The target is a Cdc37 N-terminal domain-containing protein from Microsporidia, possibly just one domain of it. Its site is largely helical, with aromatic and aliphatic side chains set among many charged ones.

Target sequence: MTSRCSGIDLSSDEEEAVHPNIDERSYREWKRRQREERRKGLERRLEEINSSKELSEELAEEKREIERILKPSYVCFETESFRTPSGDAEKDYIQELEYLIVHNELGDFIELMDRCKIDMEEFEFLVLHNLAEQIKEGNDAGGLILSKVSLYVKYALSHGKEFLLKLRAQLTNKERKRQFEEDCKKDFQETKQIFLEQFGP

The starting design is an 82-residue minibinder: PNTVTAEIAAVALPVVAEVRKPDPDPDELIATLRRTREDFRRDYGGEPLPPSYAWTLHIFVLKKRPRFRARAEEIKEALGLT

Structure prediction before any mutation:
Amino acid sequence: MTSRCSGIDLSSDEEEAVHPNIDERSYREWKRRQREERRKGLERRLEEINSSKELSEELAEEKREIERILKPSYVCFETESFRTPSGDAEKDYIQELEYLIVHNELGDFIELMDRCKIDMEEFEFLVLHNLAEQIKEGNDAGGLILSKVSLYVKYALSHGKEFLLKLRAQLTNKERKRQFEEDCKKDFQETKQIFLEQFGP
Amino acid sequence: PNTVTAEIAAVALPVVAEVRKPDPDPDELIATLRRTREDFRRDYGGEPLPPSYAWTLHIFVLKKRPRFRARAEEIKEALGLT
């Protein structure tokens, strides 16, 4: 359970002081590779467990832990609560973002908006912060998902919920859906370019 | 606590308000970014604004208002990223 801890961080235990002999770019690439190897190992282990004809209590617990680690693998989350400076009831939106990483169709977003009172301007910043973390880790799949979510939030802020409903109807058309997915990819590449120009490599 | 997500959202509120104006003034935005950095240090026990928060704010501003890309270096400096 090496990665299991309060406020789980997928980059956790391998965080070290930068060695004098290792440039920062090489160190960041080494860390990225180590995270990728760990992820692949967990995926293989999950497949082994899912192939078992019997699921003991120990295997079921291991499966749940691996699934917990892998499901937030698109985004690195802290599970710890945070209070705003105002002292109001805590609105961290972590659970809402975790939900949308898994359920990232526009209909899922609209349903979440209806169910939860989300401050969309705060949520936009949360999504963008986690998108930057995925770019930093080299997780393009997670980054693309978060770019899609960021576009939903952007449209909600700029045009309101009625626009989202119209967009959902348009996305039942295959060509419109293809165009939308291309727009998400372009948005992701733009954000990635901004980040990498300023943060490197 | 290392709850990055909620902290960055709270820190971002003044910047969001400034960027949201119909015709935001770049000089006022830069002043707001400097104030945000100073307020973080004051309110969080003298700790500097984390670089990851600063980069998120930088990306947010440049994505939200592309015309501010001409002032990108000033925005970075205001955030302590230079």
């Amino acid at each position: 359970m090496t990665s299991r801890c309060s406020g789980i961080d997928l980059s956790s235990d391998e965080e070290e002081a930068v060695h004098p002999n290792i440039d920062e770019r090489s160190y960041r690439e080494w860390k990225r590779r180590q995270r990728e190897e760990r992820r692949k190992g967990l995926e293989r282990r999950l497949e082994e467990i899912n192939s078992s004809k019997e699921l003991s209590e120990e295997l079921a617990e291991e499966k749940r832990e691996i699934e917990r680690i892998l499901k937030p693998s698109y985004v690195c989350f802290e599970t710890e609560s945070f209070r705003t400076p105002s002292g109001d009831a805590e609105k961290d939106y972590i659970q809402e973002l975790e939900y949308l990483i898994v359920h990232n169709e526009l209909g899922d977003f609209i349903e979440l908006m209806d169910r939860c009172k989300i401050d969309m301007e705060e949520f936009e910043f949360l999504v963008l912060h986690n998108l930057a973390e995925q770019i930093k880790e080299g997780n393009d799949a997670g980054g693309l998902i978060l770019s899609k979510v960021s576009l939903y939030v952007k449209y909600a802020l700029s045009h309101g919920k009625e626009f989202l409903l119209k967009l959902r109807a348009q996305l039942t058309n295959k060509e419109r859906k293809r165009q939308f997915e291309e727009d998400c990819k372009k948005d992701f590449q733009e954000t990635k370019q901004i980040f990498l120009e300023q943060f490197g490599p | 606590p290392n709850t990055v997500t909620a902290e960055i959202a709270a820190v971002a509120l003044p910047v969001v308000a400034e960027v949201r104006k119909p015709d935001p003034d770049p000089d006022e935005l830069i002043a707001t970014l400097r104030r945000t950095r100073e307020d973080f240090r004051r309110d969080y026990g003298g700790e500097p604004l984390p670089p990851s928060y600063a980069w998120t704010l930088h990306i947010f501003v440049l994505k939200k208002r592309p015309r501010f890309r001409a002032r990108a270096e000033e925005i970075k400096e205001a955030l302590g990223l230079t």

All structures and outcomes here come from prediction, not from measurement. Each round compares an edited binder with the working design, the best so far.

Round 1. Would the Thr56→Gln variant be expected to outcompete the starting design?

Result: No, it is predicted to lose. Thr56, in helix 3, rests against target Phe125, Leu128 and His129 and hydrogen-bonds to the histidine. With glutamine the binder cannot be placed reliably, so a poor fit of the longer side chain is only an inference.

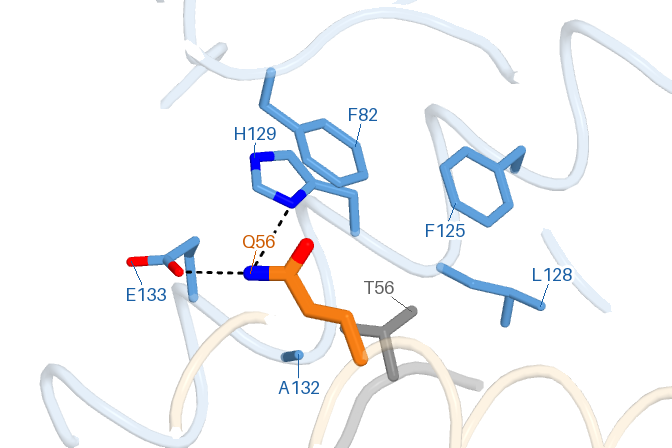
Thr56→Gln, with the old side chain gray, the new one orange, and target residues including Phe125, Leu128 and His129 blue. Only one of the repeated predictions is pictured each time, with dashes for its possible hydrogen bonds; the text goes by what most predictions agree on, which may be fewer bonds.

Round 2. What consequence does Thr3→Ala + Leu13→Arg + Glu47→Tyr have for predicted binding?

Result: Predicted binding becomes far stronger, and this is the new working design. Loop residue Glu47 had no lasting partner, whereas Tyr47 lies against target Ser26, Tyr27 and Trp30, an aromatic patch suited to a ring. The two helix 1 positions make little contact before or after. The binder shifts, and its Glu7 gains a salt bridge to target Lys31. No single edit can be credited from this comparison.

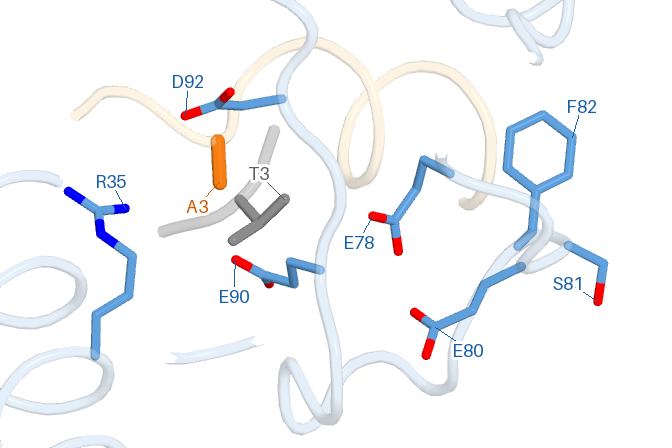
Thr3→Ala, with target Arg35, Phe82, Glu90 and Asp92.

Round 3. Does Tyr47→Val strengthen modelled binding?

Result: No, modelled binding gets weaker, so tyrosine stays. Valine loses the contacts with target Ser26, Tyr27 and Trp30, suggesting that a small hydrophobic side chain lacks the necessary reach.

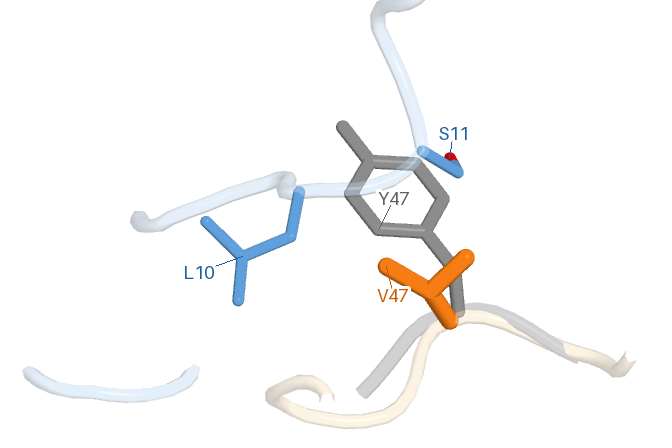
Tyr47→Val, the old binder overlaid on the new pose, with target Leu10 and Ser11.

Round 4. Does the Trp55→Glu variant show enhanced predicted affinity over the working design?

Result: Yes, predicted affinity is enhanced, and the edit is kept. Trp55, in helix 3, leaned on target Lys136, Phe195 and Phe199. Glutamate still meets both rings and forms a salt bridge with the lysine, a charge match that probably explains the gain.

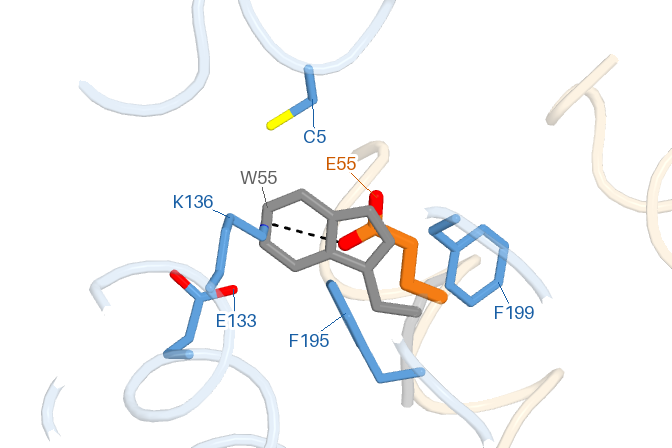
Trp55→Glu, with target Glu133, Lys136, Phe195 and Phe199.

Round 5. Would ordering Phe60→Tyr be expected to give me a better binder than I have now?

Result: No, an equivalent binder is predicted, so Phe60 stays. Either ring at this helix 3 position sits against target Phe125 and Leu128, and the hydroxyl finds no new partner.

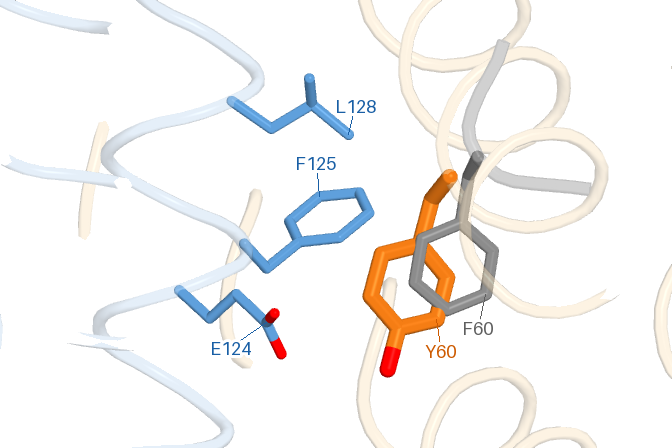
Phe60→Tyr, with target Glu124, Phe125 and Leu128.

Round 6. Would the Asn2→Asp variant be expected to outcompete the working design?

Result: Yes, it is predicted to win, and it is carried forward. Near the binder's N terminus, Asn2 contacted target Asp92, while aspartate only grazes target Asn130. Elsewhere, binder Arg20 gains a salt bridge to target Glu124. The local contacts do not explain the improvement.

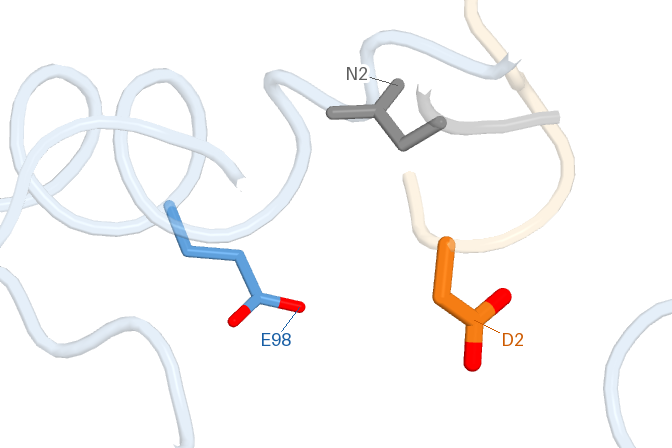
Asn2→Asp, the old binder overlaid on the new pose, with target Glu98.

Round 7. What consequence does Leu62→Gly have for computed binding?

Result: Computed binding becomes far weaker, and leucine stays. Leu62 covers target Ile194 and Gln198, whereas glycine holds neither and the binder shifts. Glycine removes hydrophobic surface and may also destabilize helix 3.

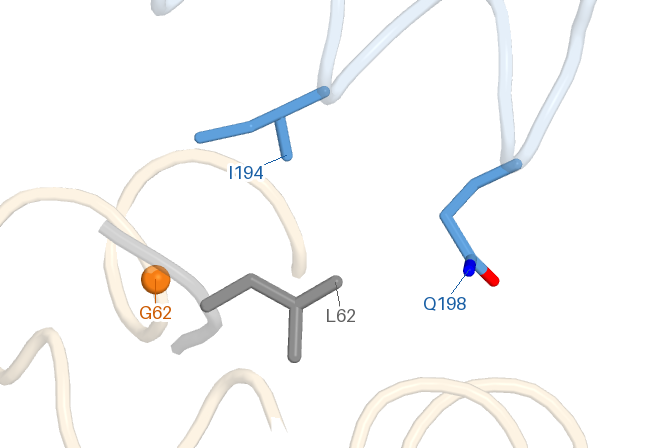
Leu62→Gly, with target Ile194 and Gln198.

Round 8. Does Pro1→Ile + Ser52→Trp + Ile59→Leu strengthen predicted binding?

Result: No, predicted binding gets much weaker, and none is kept. Ile1 touches more of the target than proline did. In helix 3, however, Trp52 trades serine's hydrogen bonds to target Glu24 and Arg28 for packing, and Leu59 loses target Leu128 and Phe199 while gaining Thr191. Either loss could matter, but the edits were not tested separately.

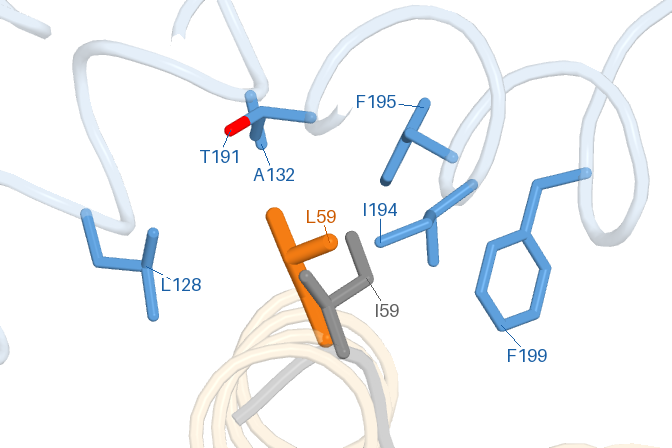
Ile59→Leu, with target Leu128, Thr191, Ile194, Phe195 and Phe199.

Round 9. Does the Arg41→Glu variant show enhanced computed affinity?

Result: No, computed affinity is diminished, so arginine remains. Neither side chain at this helix 2 position touches the target consistently. The charge reversal comes with a shifted pose, but direct contacts offer no explanation.

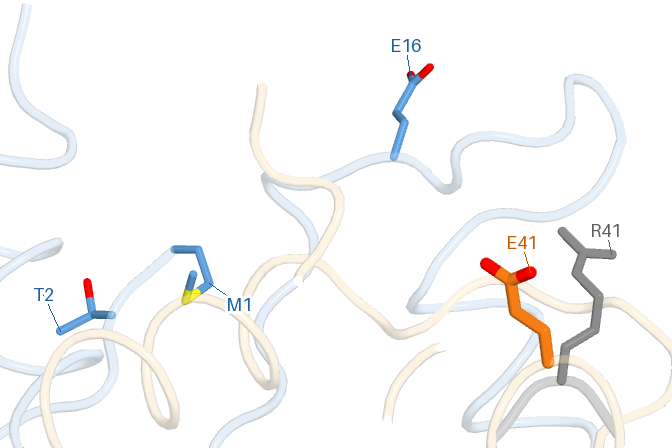
Arg41→Glu, with target Met1, Thr2 and Glu16.

Round 10. Would ordering Phe60→Trp be expected to give me a better binder?

Result: No, the prediction is an equivalent one, and Phe60 stays. Tryptophan keeps target Phe125 and Leu128 and adds a hydrogen bond to target Glu124. Binder Arg20 loses its salt bridge to that same glutamate, so the changes may cancel.

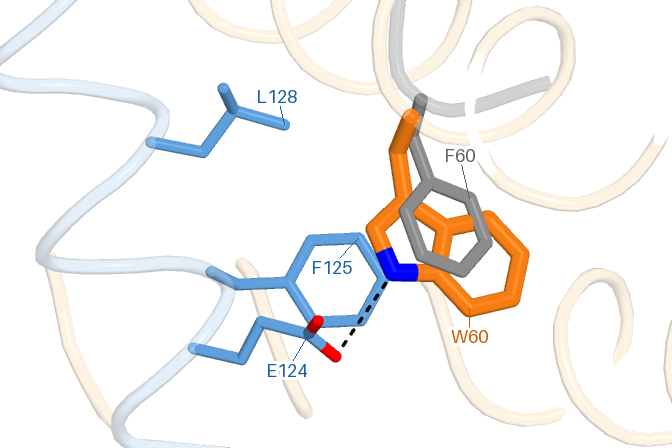
Phe60→Trp, with target Glu124, Phe125 and Leu128.

Round 11. Would the Ala72→Leu variant be expected to outcompete the working design?

Result: No, it is predicted to lose by a wide margin and is dropped. Ala72, in helix 4, just brushes target Gln198. Leucine adds only a faint contact with target Ile194, yet the binder adopts a different pose. The extra bulk may not fit the earlier arrangement, though these contacts cannot establish that.

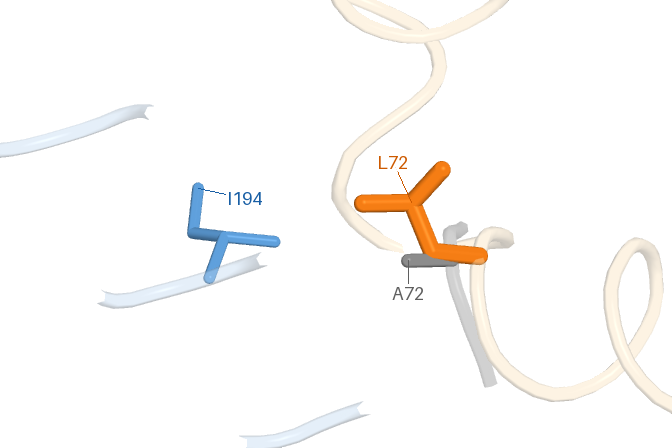
Ala72→Leu, the old binder overlaid on the new pose, with target Ile194.

Round 12. What does Tyr47→Gly do to modelled binding?

Result: Modelled binding becomes weaker, and tyrosine is retained. Like valine, glycine gives up target Ser26, Tyr27 and Trp30, supporting the idea that the ring anchors this loop.

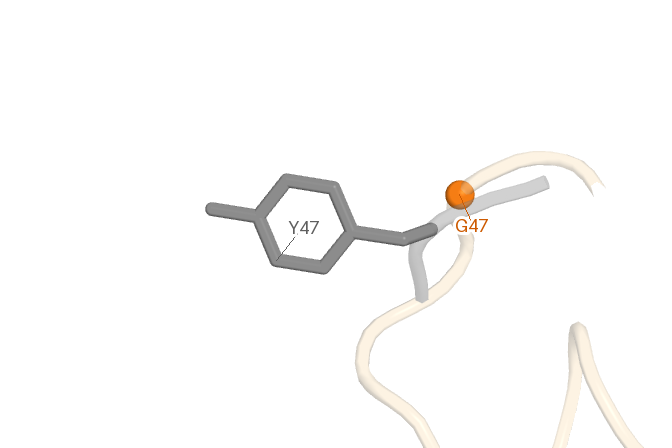
Tyr47→Gly, the old binder overlaid on the new pose, with no target residue near enough to draw.

Round 13. Does Val16→Ile strengthen predicted binding?

Result: Yes, it strengthens predicted binding and joins the working design. Valine, in helix 1, contacted target Phe125, and isoleucine reaches target Glu121 as well. Its extra carbon plausibly fills space there, although a new salt bridge from binder Asp2 to target Arg28 may contribute.

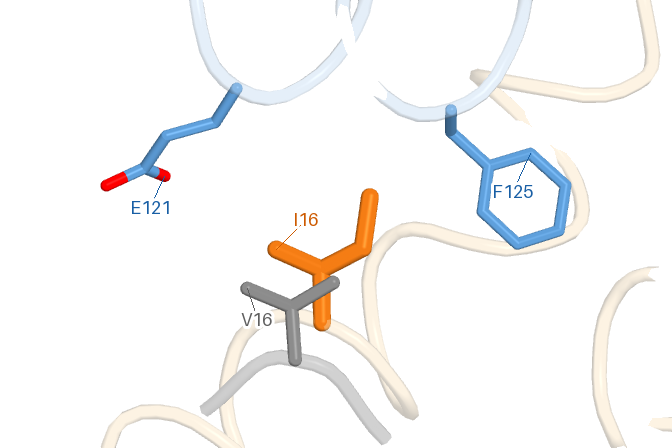
Val16→Ile, with target Glu121 and Phe125.

Round 14. Does the Val4→Ser variant show enhanced modelled affinity?

Result: No, modelled affinity is comparable, and valine stays. Val4, in helix 1, lies along target Arg28 and Lys31, while serine only skims the lysine. New contacts from binder Thr5 to target Asp92 and Tyr93 may compensate.

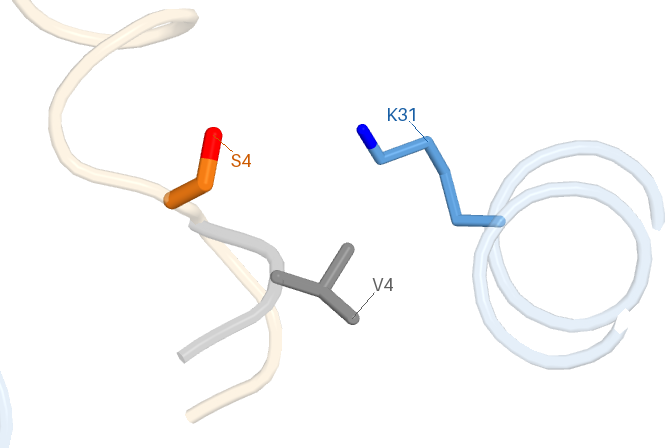
Val4→Ser, the old binder overlaid on the new pose, with target Lys31.

Round 15. Would ordering Tyr47→Ala + Glu55→Tyr + Leu62→Tyr be expected to give me a better binder?

Result: No, a far worse binder is predicted, and all three are discarded. Ala47 lets go of the target patch around Trp30. Tyr55 keeps target Phe199 but loses Phe195 and the Lys136 salt bridge, and Tyr62 keeps target Ile194 but loses Gln198. Earlier rounds make positions 47 and 55 likely contributors, though each edit's share is unknown.

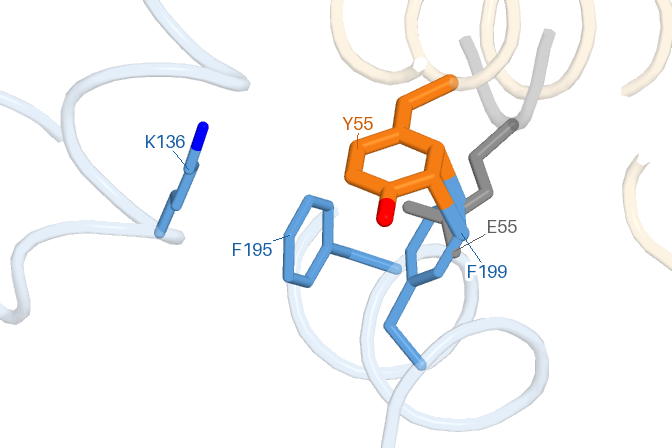
Glu55→Tyr, with target Lys136, Phe195 and Phe199.

Round 16. Would the Ser52→His variant be expected to outcompete the working design?

Result: No, it is predicted to lose, so serine stays. Ser52 hydrogen-bonds to target Glu24 through both backbone and side chain. Histidine loses these bonds and rests on target His129 instead. Tryptophan also lost them, suggesting that this spot suits a small polar residue.

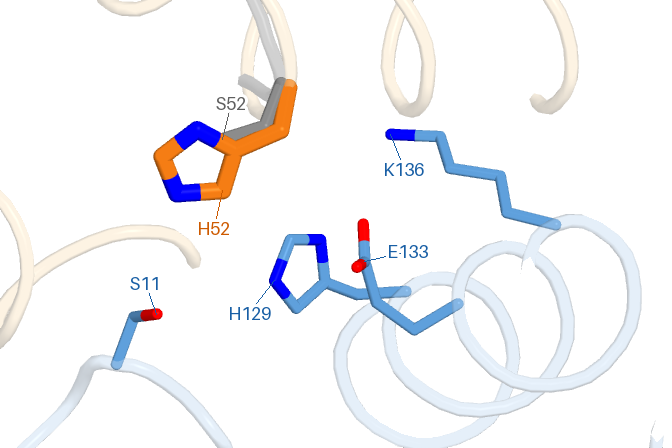
Ser52→His, the old binder overlaid on the new pose, with target His129, Glu133 and Lys136.

Round 17. What consequence does Ala3→Leu + Tyr53→Val + His58→Val have for computed binding?

Result: Computed binding becomes stronger, and all three are kept. Position 3 loses a backbone hydrogen bond to target Arg35. In helix 3, Tyr53 lay against target Tyr27 and His129, while valine scarcely reaches target Phe125 and His129. Val58 keeps target Phe199 but loses the hydrogen bond to Gln198. These losses do not explain the gain. It may come from the shifted pose, which brings binder Ile8 and Ala9 onto target Leu126, but no one edit can be credited.

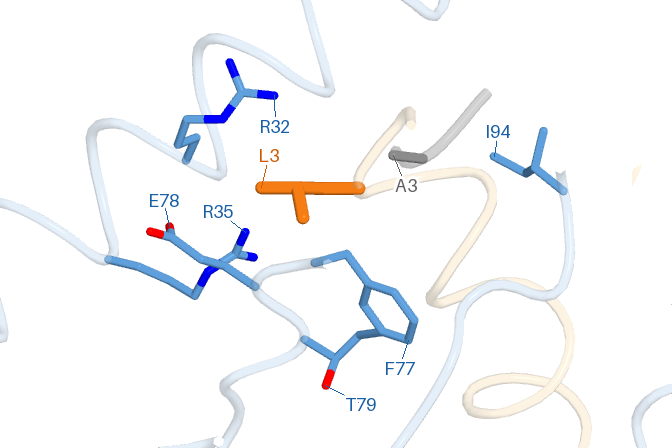
Ala3→Leu, with target Arg32, Arg35, Phe77 and Ile94.

Round 18. Does Phe60→Tyr strengthen predicted binding in this working design?

Result: No, predicted binding stays about the same, and Phe60 remains. As before, both rings meet target Phe125 and Leu128, and the hydroxyl appears to add nothing.

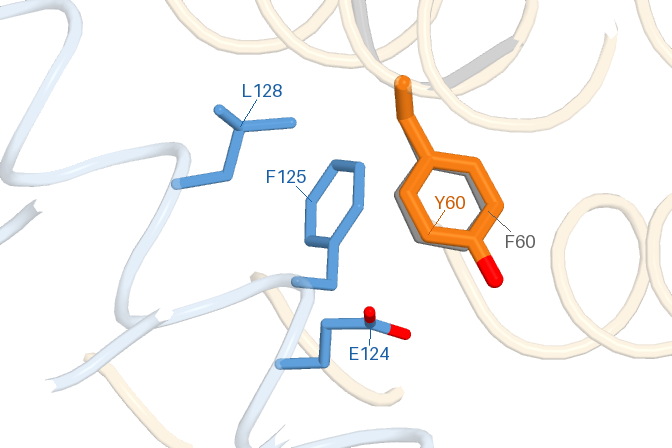
Phe60→Tyr, the old binder overlaid on the new pose, with target Glu124, Phe125 and Leu128.

The best design overall is that of round 17, which ranks far above the start and has a confidently predicted interface. It carries Asn2→Asp + Thr3→Leu + Leu13→Arg + Val16→Ile + Glu47→Tyr + Tyr53→Val + Trp55→Glu + His58→Val.

Final sequence: PDLVTAEIAAVARPVIAEVRKPDPDPDELIATLRRTREDFRRDYGGYPLPPSVAETLVIFVLKKRPRFRARAEEIKEALGLT

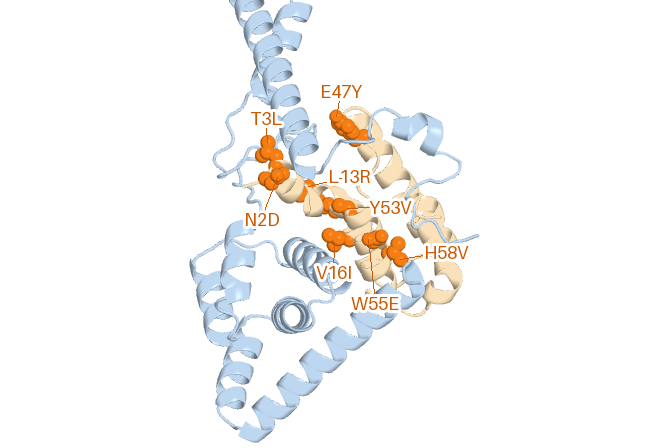
The final complex, with the target pale blue, the binder pale orange, and side chains that differ from the start as orange spheres.

The predictions favor a binder that lays helices 1 and 3 over the target's hydrophobic side chains. Binder Ile8, Ile16, Thr56, Leu57 and Phe60 gather around target Phe125, while binder Val58, Ile59 and Leu62 together cover target Ile194, Phe195 and Phe199. Isoleucine is preferred to valine at position 16, and position 60 accepts phenylalanine, tyrosine or tryptophan about equally. Tyrosine is favored at loop position 47, where it reaches target Trp30.

Around this core, the predictions favor matched polar partners, notably glutamate at binder position 55 opposite target Lys136. In the final model, binder Arg13, Arg20, Lys63 and Lys64 also pair with target Glu122, Glu121, Asp187 and Glu124 respectively, though none was tested alone.

The binder edits that the predictions count against are glutamine at 56, a small residue at 47, a bulky ring at 52, glycine at 62, leucine at 72 and glutamate at 41. The last two show that a position with little or no target contact can still affect predicted binding.